A tyrosine flanked by arginines on a helix marked the binding site on ribosome-binding factor A from Solirubrobacterales. Beside it lay a loop carrying lysine and proline. The binder was an antibody Fv.

Target: MRRVDEAVREVLSDALTGGLKDPRIGFVTVTQVQTSPDLRHAKVFVSVLGDETVRSQTIEGLRSAHGYLQRRVSAQLRIKNTPQLDFFHDDTLDRVERLNALMQDPPEPAA

Starting Fv: VH: QVKLVQSGAEVKKPGASVKVSCKASGYTFTKYTIAWVRQAPGQGLEWIGEIFPGTGYTNYAQKFQGRATMTADTSTSTVYMELSSLRSEDTAVYYCARMLYYEPEKGVWGQGTTVTVSS VL: DIQMTQSPSSLSASVGDRVTITCQASQDIFELLNWYQQKPGKAPKLLIYYADELKSGVPSRFSGSGSGTDYTFTISSLQPEDIATYYCQQGEDLPRTFGGGTKVEIK

Co-folded model of the target and the binder:
């Protein structure tokens, strides 16, 4: 599980470092990949430099590039069934702030 | 329906400039890149550059850097391509096209604008 | 710039013949390869994208294949309406580049 997540993350990071050409895509870093237990889906979390408008446009651009990115993963990892990629903004800073608040109060199912 | 309608034919002398327009309709103008491609008589297709109307971002092929200028008017949903210091080899049909990077099946082409450069 | 070498530059074939056009990229383009058909006085028309995906409404006699740097476009049974010039185009890098074109004629 973690080996697949890291392998997908490395391929995607390499593709993004080379630069996707869609001007909607701002500066983006792949922070985490979470592959489902059945290996059919992968959540790809990204950190995007900029405001909410830049972030939203970048996510739209990454979703537009979905087929291209899946072809890169399939070819470089040589796996028969490439997980369906879904892109999400990494809210790590928000999660850190939320965790700090929860450590002052009991945890609740939130976010 | 996505549609790109270009301005009419132009005849210019060497050294002049030409400005071709491309009016877009049927989609959110600021969300998609418009590219310009030309074709000289009997020749192949040559990409000139592109503009993203949402931010004004432009990218030009090296051959056209310094001569081509692309602008967008979001109030009229129109892109312009200006080519300066015209030469006879700039005689061509100039196309605008909505050319998506990773969804090429959603692309749309204008009808073309003939630009003739002659003495 | 990614160079696209397309061959042949022209061909002449009979109705019903199988026609094959090749395109070679100067570097890996990760199957971001389009095939266009262009008739005189008209804008190019996209037939195939991502090397092998047939655009909606395009007849099934058209097909594409390839990966890496080597790509092939095929008309399984040439029809009179297929008289046109065909271009490959790579979408991997800027500037976008086209092959030199293949003029297809009926004998």
């Amino acid at each position: 599980m973690r080996r697949v997540d890291e392998a997908v993350r490395e391929v995607l990071s390499d593709a993004l470092t080379g630069g996707l050409k869609d001007p909607r895509i701002g500066f983006v870093t792949v922070t985490q990949v979470q592959t489902s237990p059945d290996l059919r889906h992968a959540k790809v979390f990204v950190s995007v430099l900029g405001d909410e408008t830049v972030r939203s446009q970048t996510i739209e651009g990454l979703r537009s590039a979905h087929g291209y990115l899946q072809r890169r993963v399939s070819a470089q990892l040589r796996i028969k069934n490439t997980p369906q990629l879904d892109f999400f903004h990494d809210d790590t800073l928000d999660r850190v702030e939320r965790l700090n608040a929860l450590m002052q109060d009991p945890p609740e199912p939130a976010a | 329906q996505v549609k790109l309608v270009q301005s009419g034919a132009e005849v210019k002398k060497p050294g002049a400039s030409v400005k071709v327009s491309c009016k877009a309709s049927g989609y959110t103008f600021t969300k998609y890149t418009i590219a310009w491609v030309r074709q000289a008589p009997g020749q192949g297709l040559e990409w000139i550059g592109e503009i993203f109307p949402g931010t004004g971002y432009t990218n030009y092929a090296q051959k056209f850097q310094g001569r081509a200028t692309m602008t967008a008017d979001t109030s009229t949903s129109t892109v312009y391509m200006e080519l300066s210091s015209l030469r006879s080899e700039d005689t061509a049909v100039y196309y605008c096209a909505r050319m998506l990077y990773y969804e090429p099946e959603k692309g749309v082409w204008g009808q073309g604008t003939t630009v003739t450069v002659s003495s | 710039d990614i160079q696209m070498t397309q061959s042949p530059s022209s061909l002449s074939a009979s109705v019903g013949d199988r026609v094959t056009i090749t395109c070679q990229a100067s570097q890996d383009i990760f199957e971001l390869l389009n095939w266009y058909q262009q008739k005189p006085g008209k804008a190019p028309k996209l037939l195939i994208y991502y090397a092998d995906e047939l655009k909606s409404g395009v007849p099934s006699r058209f097909s594409g294949s390839g990966s890496g740097t080597d790509y092939t476009f095929t008309i399984s049974s040439l029809q009179p309406e297929d008289i046109a010039t065909y271009y490959c185009q790579q979408g991997e890098d800027l500037p976008r580049t086209f092959g030199g074109g293949t003029k297809v004629e009926i004998k």

All structures and binding effects here were computed, and none was tested by experiment. H: and L: mark the heavy and light chains, each numbered sequentially, and unprefixed residues belong to the target.

At the start, the heavy chain covered the loop from Leu20 to Arg24 and reached Ser64 on the helix. The light chain mainly faced Tyr68, Arg71 and Arg72.

## Mutant 1: CDR-H1

H:Thr33→Phe improved predicted binding. Threonine had only grazed Pro23, whereas phenylalanine packed against it, and proline rings make good partners for aromatic faces. This apparently outweighed the loss of H:Phe52's contact with Pro23 and of the bonds from H:Tyr101 and L:Asp93 to Lys21. The mutant became the current lead.

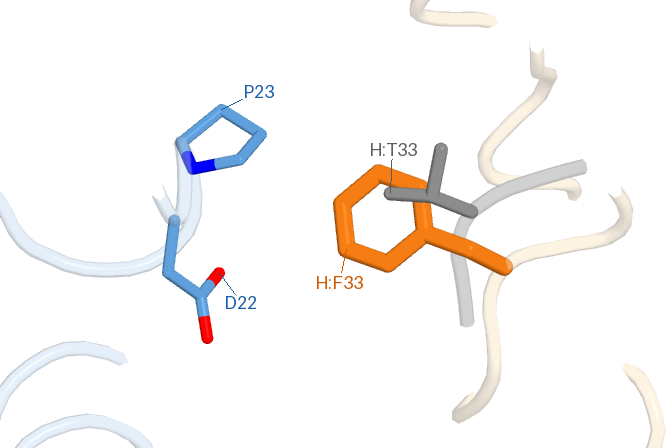
H:Thr33→Phe beside Asp22 and Pro23, with the old side chain gray, the new one orange and target residues blue. The close-ups each come from a single predicted structure, whose polar contacts are dashed; the description keeps to bonds found in a majority of the models.

## Mutant 2: CDR-L1

L:Glu31→Asp left predicted binding essentially unchanged. The shorter acid still formed a salt bridge with Arg71, whose flexible side chain could presumably meet either length. The swap was not kept.

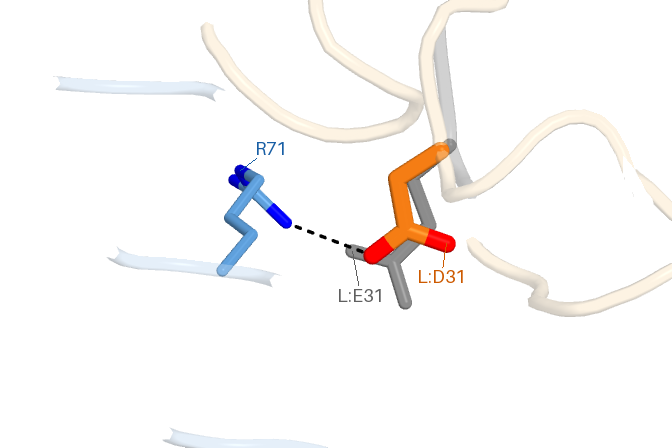
L:Glu31→Asp beside Arg71.

## Mutant 3: CDR-H3, CDR-L1 and CDR-L2

With H:Tyr102→Ile, L:Phe30→Ser and L:Tyr50→Phe, predicted affinity was far lower, and no reliable complex emerged. In the current lead, H:Tyr102 packed against Leu20, Asp22, Ala65 and Tyr68 and hydrogen-bonded to the Lys21 backbone. L:Phe30 lay against Tyr68 and Arg72, and L:Tyr50 against Tyr68 and Arg71. With all three altered, no single swap could be blamed.

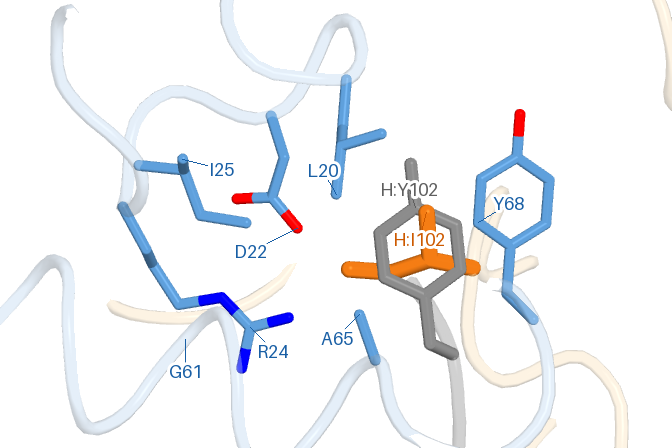
H:Tyr102→Ile among Leu20, Asp22, Ala65 and Tyr68.

## Mutant 4: CDR-H3

H:Tyr102→Ala alone was expected to hurt severely, and the binding mode became uncertain. A methyl group could neither span the space between loop and helix nor supply a side-chain hydrogen bond. This suggested that the tyrosine was an anchor.

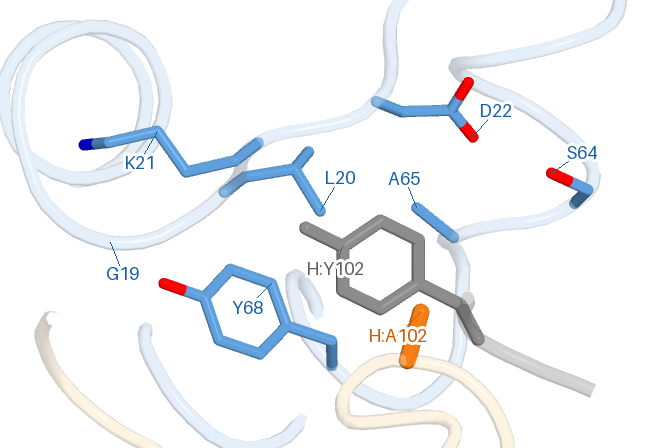
H:Tyr102→Ala near Leu20, Lys21, Ala65 and Tyr68.

## Mutant 5: CDR-H3 and CDR-L2

H:Gly107→Gln with L:Tyr50→Trp sharply reduced predicted binding, leaving no dependable placement. Tryptophan enlarged a ring that had rested on Tyr68 and Arg71. The glycine had no stable target contact, but glycine permits backbone shapes that other residues resist, so replacing it might have distorted CDR-H3.

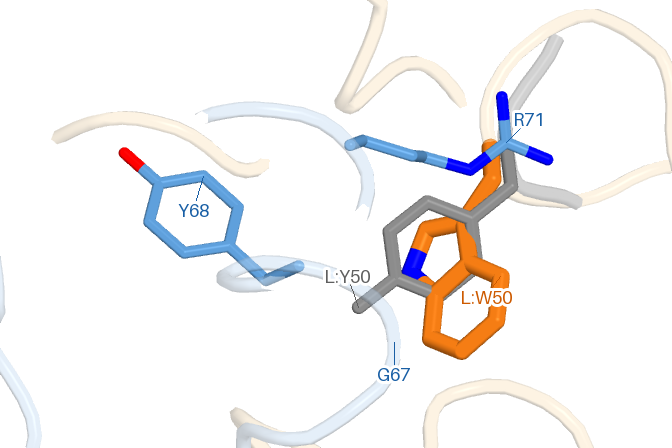
L:Tyr50→Trp laid onto the earlier design's pose, near Gly67, Tyr68 and Arg71.

## Mutant 6: CDR-H2 and CDR-L1

Predicted affinity was higher with H:Phe52→Tyr and L:Phe30→Asp. The heavy-chain ring packed on Arg24 before and after. L:Asp30 preserved packing against Tyr68, added a hydrogen bond to it, and replaced packing on Arg72 with a salt bridge. Elsewhere, L:Asp93 regained its salt bridge to Lys21, while L:Glu92 lost its hydrogen bond to Tyr68.

An acid plausibly suited this basic patch, though neither swap was tried alone. Both entered the current lead.

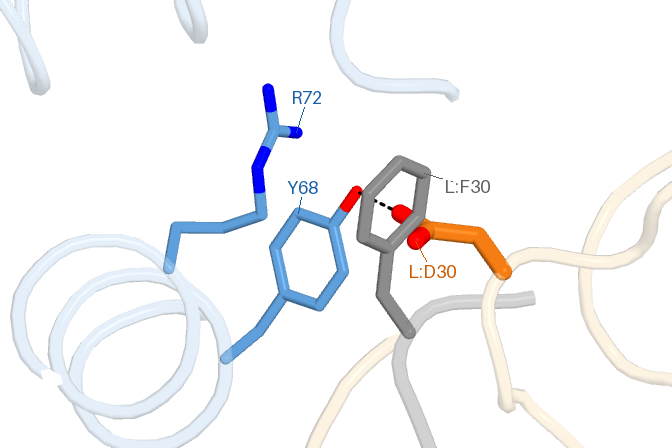
L:Phe30→Asp beside Tyr68 and Arg72.

## Mutant 7: CDR-H3 and CDR-L1

H:Glu103→Asp with L:Glu31→Asp was expected to hurt. L:Asp31 held its salt bridge to Arg71, and L:Tyr50 gained contact with Gly67. H:Asp103 still touched Ser64 but lacked glutamate's hydrogen bond to it. Since the light-chain swap had been neutral earlier, shortening the heavy-chain acid was the likelier cause.

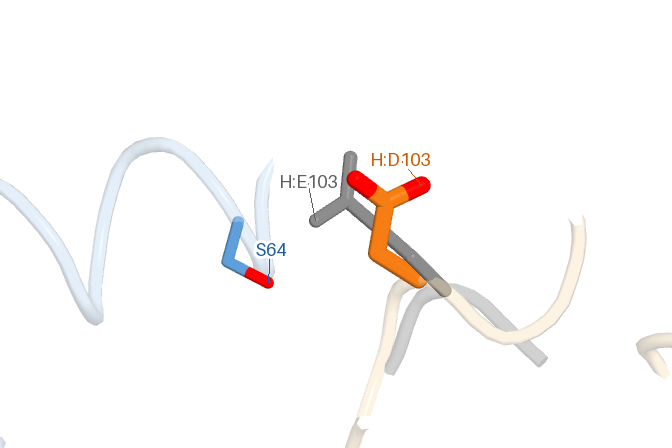
H:Glu103→Asp beside Ser64.

## Mutant 8: CDR-H3

For H:Tyr102→Trp plus H:Glu103→Ser, predicted binding fell steeply, and the Fv found no convincing position. Tryptophan was bulkier than the tyrosine between loop and helix and lacked its hydroxyl. Serine was probably too short to reach Ser64 as glutamate had. Either could have been responsible.

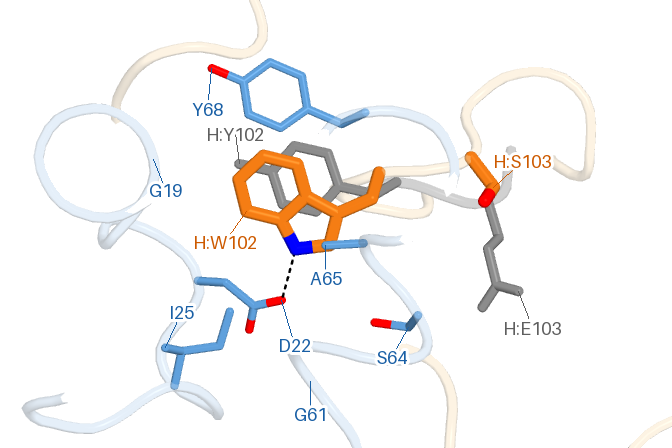
H:Tyr102→Trp and H:Glu103→Ser near Asp22, Ser64, Ala65 and Tyr68.

## Mutant 9: CDR-L1 and CDR-L2

L:Asp30→Asn and L:Asp52→Ile made little difference to predicted affinity. Asparagine retained the hydrogen bond and packing with Tyr68 but lost the salt bridge to Arg72. Isoleucine gave up the one to Arg71, as did L:Glu31, while L:Glu92 recovered its hydrogen bond to Tyr68. These salt bridges thus seemed dispensable, perhaps because water competes for surface charges. The current lead stood.

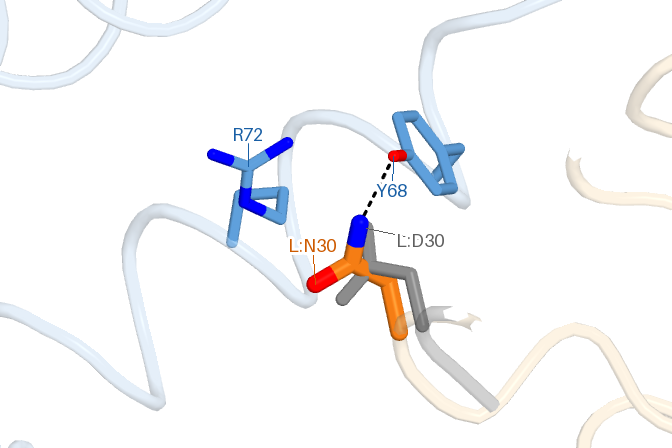
L:Asp30→Asn beside Tyr68 and Arg72.

## Mutant 10: CDR-L1 and CDR-L2

Predicted binding was about the same with L:Glu31→Asp, L:Tyr50→Trp and L:Asp52→Glu, which were not adopted. Both acids still paired with Arg71, and tryptophan extended the packing on Tyr68 and Arg71 to Gly67. L:Asp30 traded its earlier Tyr68 contacts for a backbone hydrogen bond. Tryptophan's fit here pointed to H:Gln107 as the trouble in mutant 5, although the backgrounds differed.

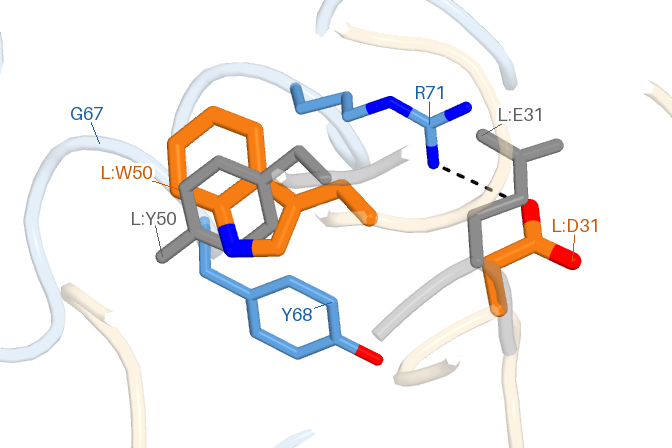
L:Tyr50→Trp and L:Glu31→Asp near Gly67, Tyr68 and Arg71.

## Mutant 11: CDR-H2 and CDR-H3

H:Thr55→Ser with H:Tyr102→Ser gave much lower predicted affinity and no trustworthy complex. The threonine had merely brushed Gln57, so losing the tyrosine probably dominated, as with alanine. Serine offered a hydroxyl, but no ring to position it or pack between loop and helix.

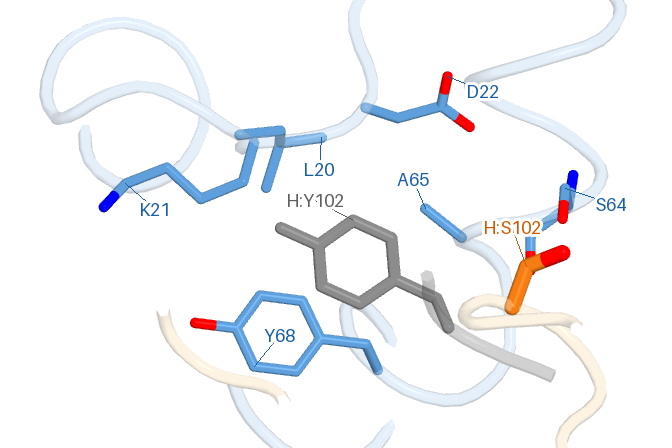
H:Tyr102→Ser laid onto the earlier design's pose, near Leu20, Lys21, Ala65 and Tyr68.

## Mutant 12: CDR-H3

On its own, H:Glu103→Asp was expected to hurt badly, and the complex could not be modeled with confidence. The charge was conserved, so glutamate's reach toward Ser64 seemed to matter. The contacts did not explain why mutant 7 had suffered less.

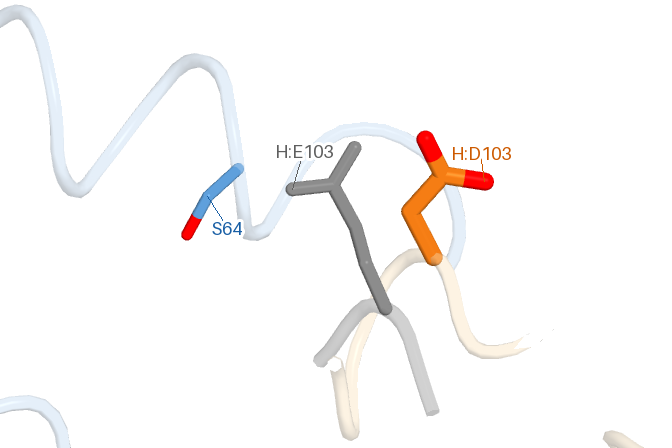
H:Glu103→Asp shown with Ser64.

## Mutant 13: CDR-H3, CDR-L1 and CDR-L2

Combining H:Glu103→Ile, L:Asp30→Tyr and L:Tyr50→Phe greatly reduced predicted binding and left the orientation unresolved. Isoleucine's side chain could not hydrogen-bond to Ser64, which may have been enough. The other swaps removed the charge facing Arg72 and the hydroxyl from the ring against Tyr68 and Arg71, with unknown separate effects.

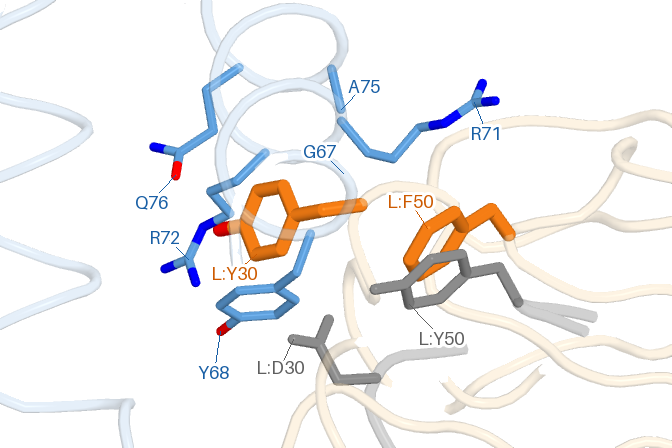
L:Tyr50→Phe and L:Asp30→Tyr near Tyr68, Arg71 and Arg72.

## Mutant 14: CDR-H3, CDR-L1 and CDR-L2

H:Leu100→Asn, L:Glu31→Asp and L:Tyr50→Trp were together expected to help. Tryptophan packed on Gly67, Tyr68 and Arg71, and a backbone hydrogen bond now linked it to Arg71, which L:Asp31 also held by a salt bridge. Leucine had skimmed Ser64, and asparagine lightly touched both Ser64 and Arg24. L:Asp30 again exchanged its Tyr68 contacts for a backbone hydrogen bond, and H:Tyr102 lost its packing on Asp22.

Unlike the neutral mutant 10, this one carried H:Asn100 and retained L:Asp52, so tryptophan alone could not be credited. All three swaps joined the current lead.

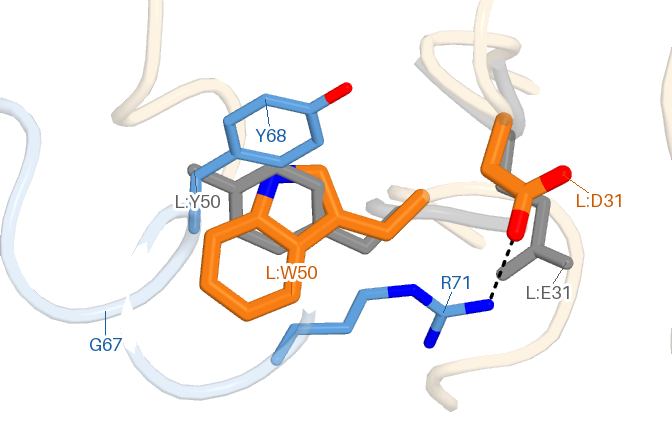
L:Tyr50→Trp and L:Glu31→Asp shown with Gly67, Tyr68 and Arg71.

## Mutant 15: CDR-H2, CDR-H3 and CDR-L2

With H:Tyr52→Phe, H:Glu103→Trp and L:Trp50→Phe, predicted affinity was far lower, and no credible arrangement remained. Phenylalanine had previously served against Arg24, making it an unlikely main cause. More suspect were the bulky ring replacing the acid at Ser64 and the smaller ring facing Gly67, Tyr68 and Arg71.

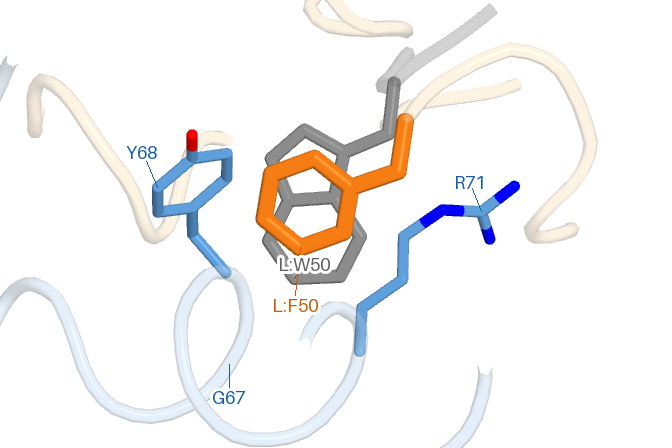
L:Trp50→Phe near Gly67, Tyr68 and Arg71.

## What the target asked of a binder

Mutant 14 was the best design overall, with a confidently modeled interface and much higher predicted affinity than the start. It carried H:Phe33, H:Tyr52, H:Asn100, L:Asp30, L:Asp31 and L:Trp50.

Final Fv: VH: QVKLVQSGAEVKKPGASVKVSCKASGYTFTKYFIAWVRQAPGQGLEWIGEIYPGTGYTNYAQKFQGRATMTADTSTSTVYMELSSLRSEDTAVYYCARMNYYEPEKGVWGQGTTVTVSS VL: DIQMTQSPSSLSASVGDRVTITCQASQDIDDLLNWYQQKPGKAPKLLIYWADELKSGVPSRFSGSGSGTDYTFTISSLQPEDIATYYCQQGEDLPRTFGGGTKVEIK

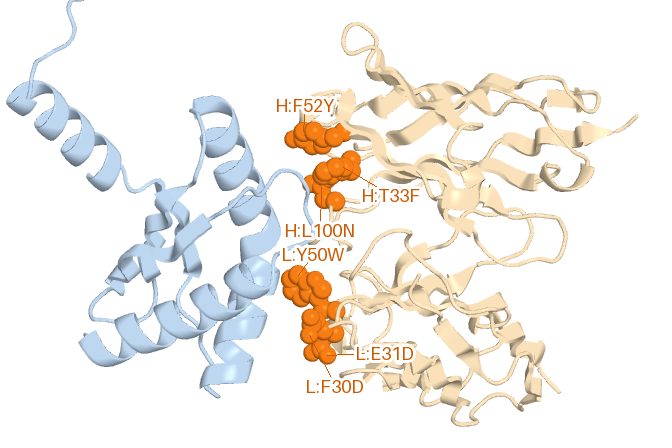
The final complex, with the target pale blue, the binder pale orange and side chains that differ from the start as orange spheres.

Above all, the predictions favored H:Tyr102 between loop and helix, bonded to the Lys21 backbone, and H:Glu103 reaching Ser64. Around them, they favored aromatic rings against the loop: H:Phe33, H:Tyr52, H:Tyr57 and H:Tyr101 covered Pro23 and its neighbors.

On the helix, they favored L:Tyr50 or L:Trp50 against Tyr68 and Arg71, with a small polar residue such as L:Asp30 beside Tyr68. Light-chain acids complemented Arg71 and Lys21, although those around Arg71 tolerated changes in length and some loss of charge.

The changes to avoid were replacing H:Tyr102 or H:Glu103, even by a similar residue, since every such mutant had lower predicted affinity. H:Gln107 and L:Phe50 also appeared only in poorly faring mutants, but neither was tested alone.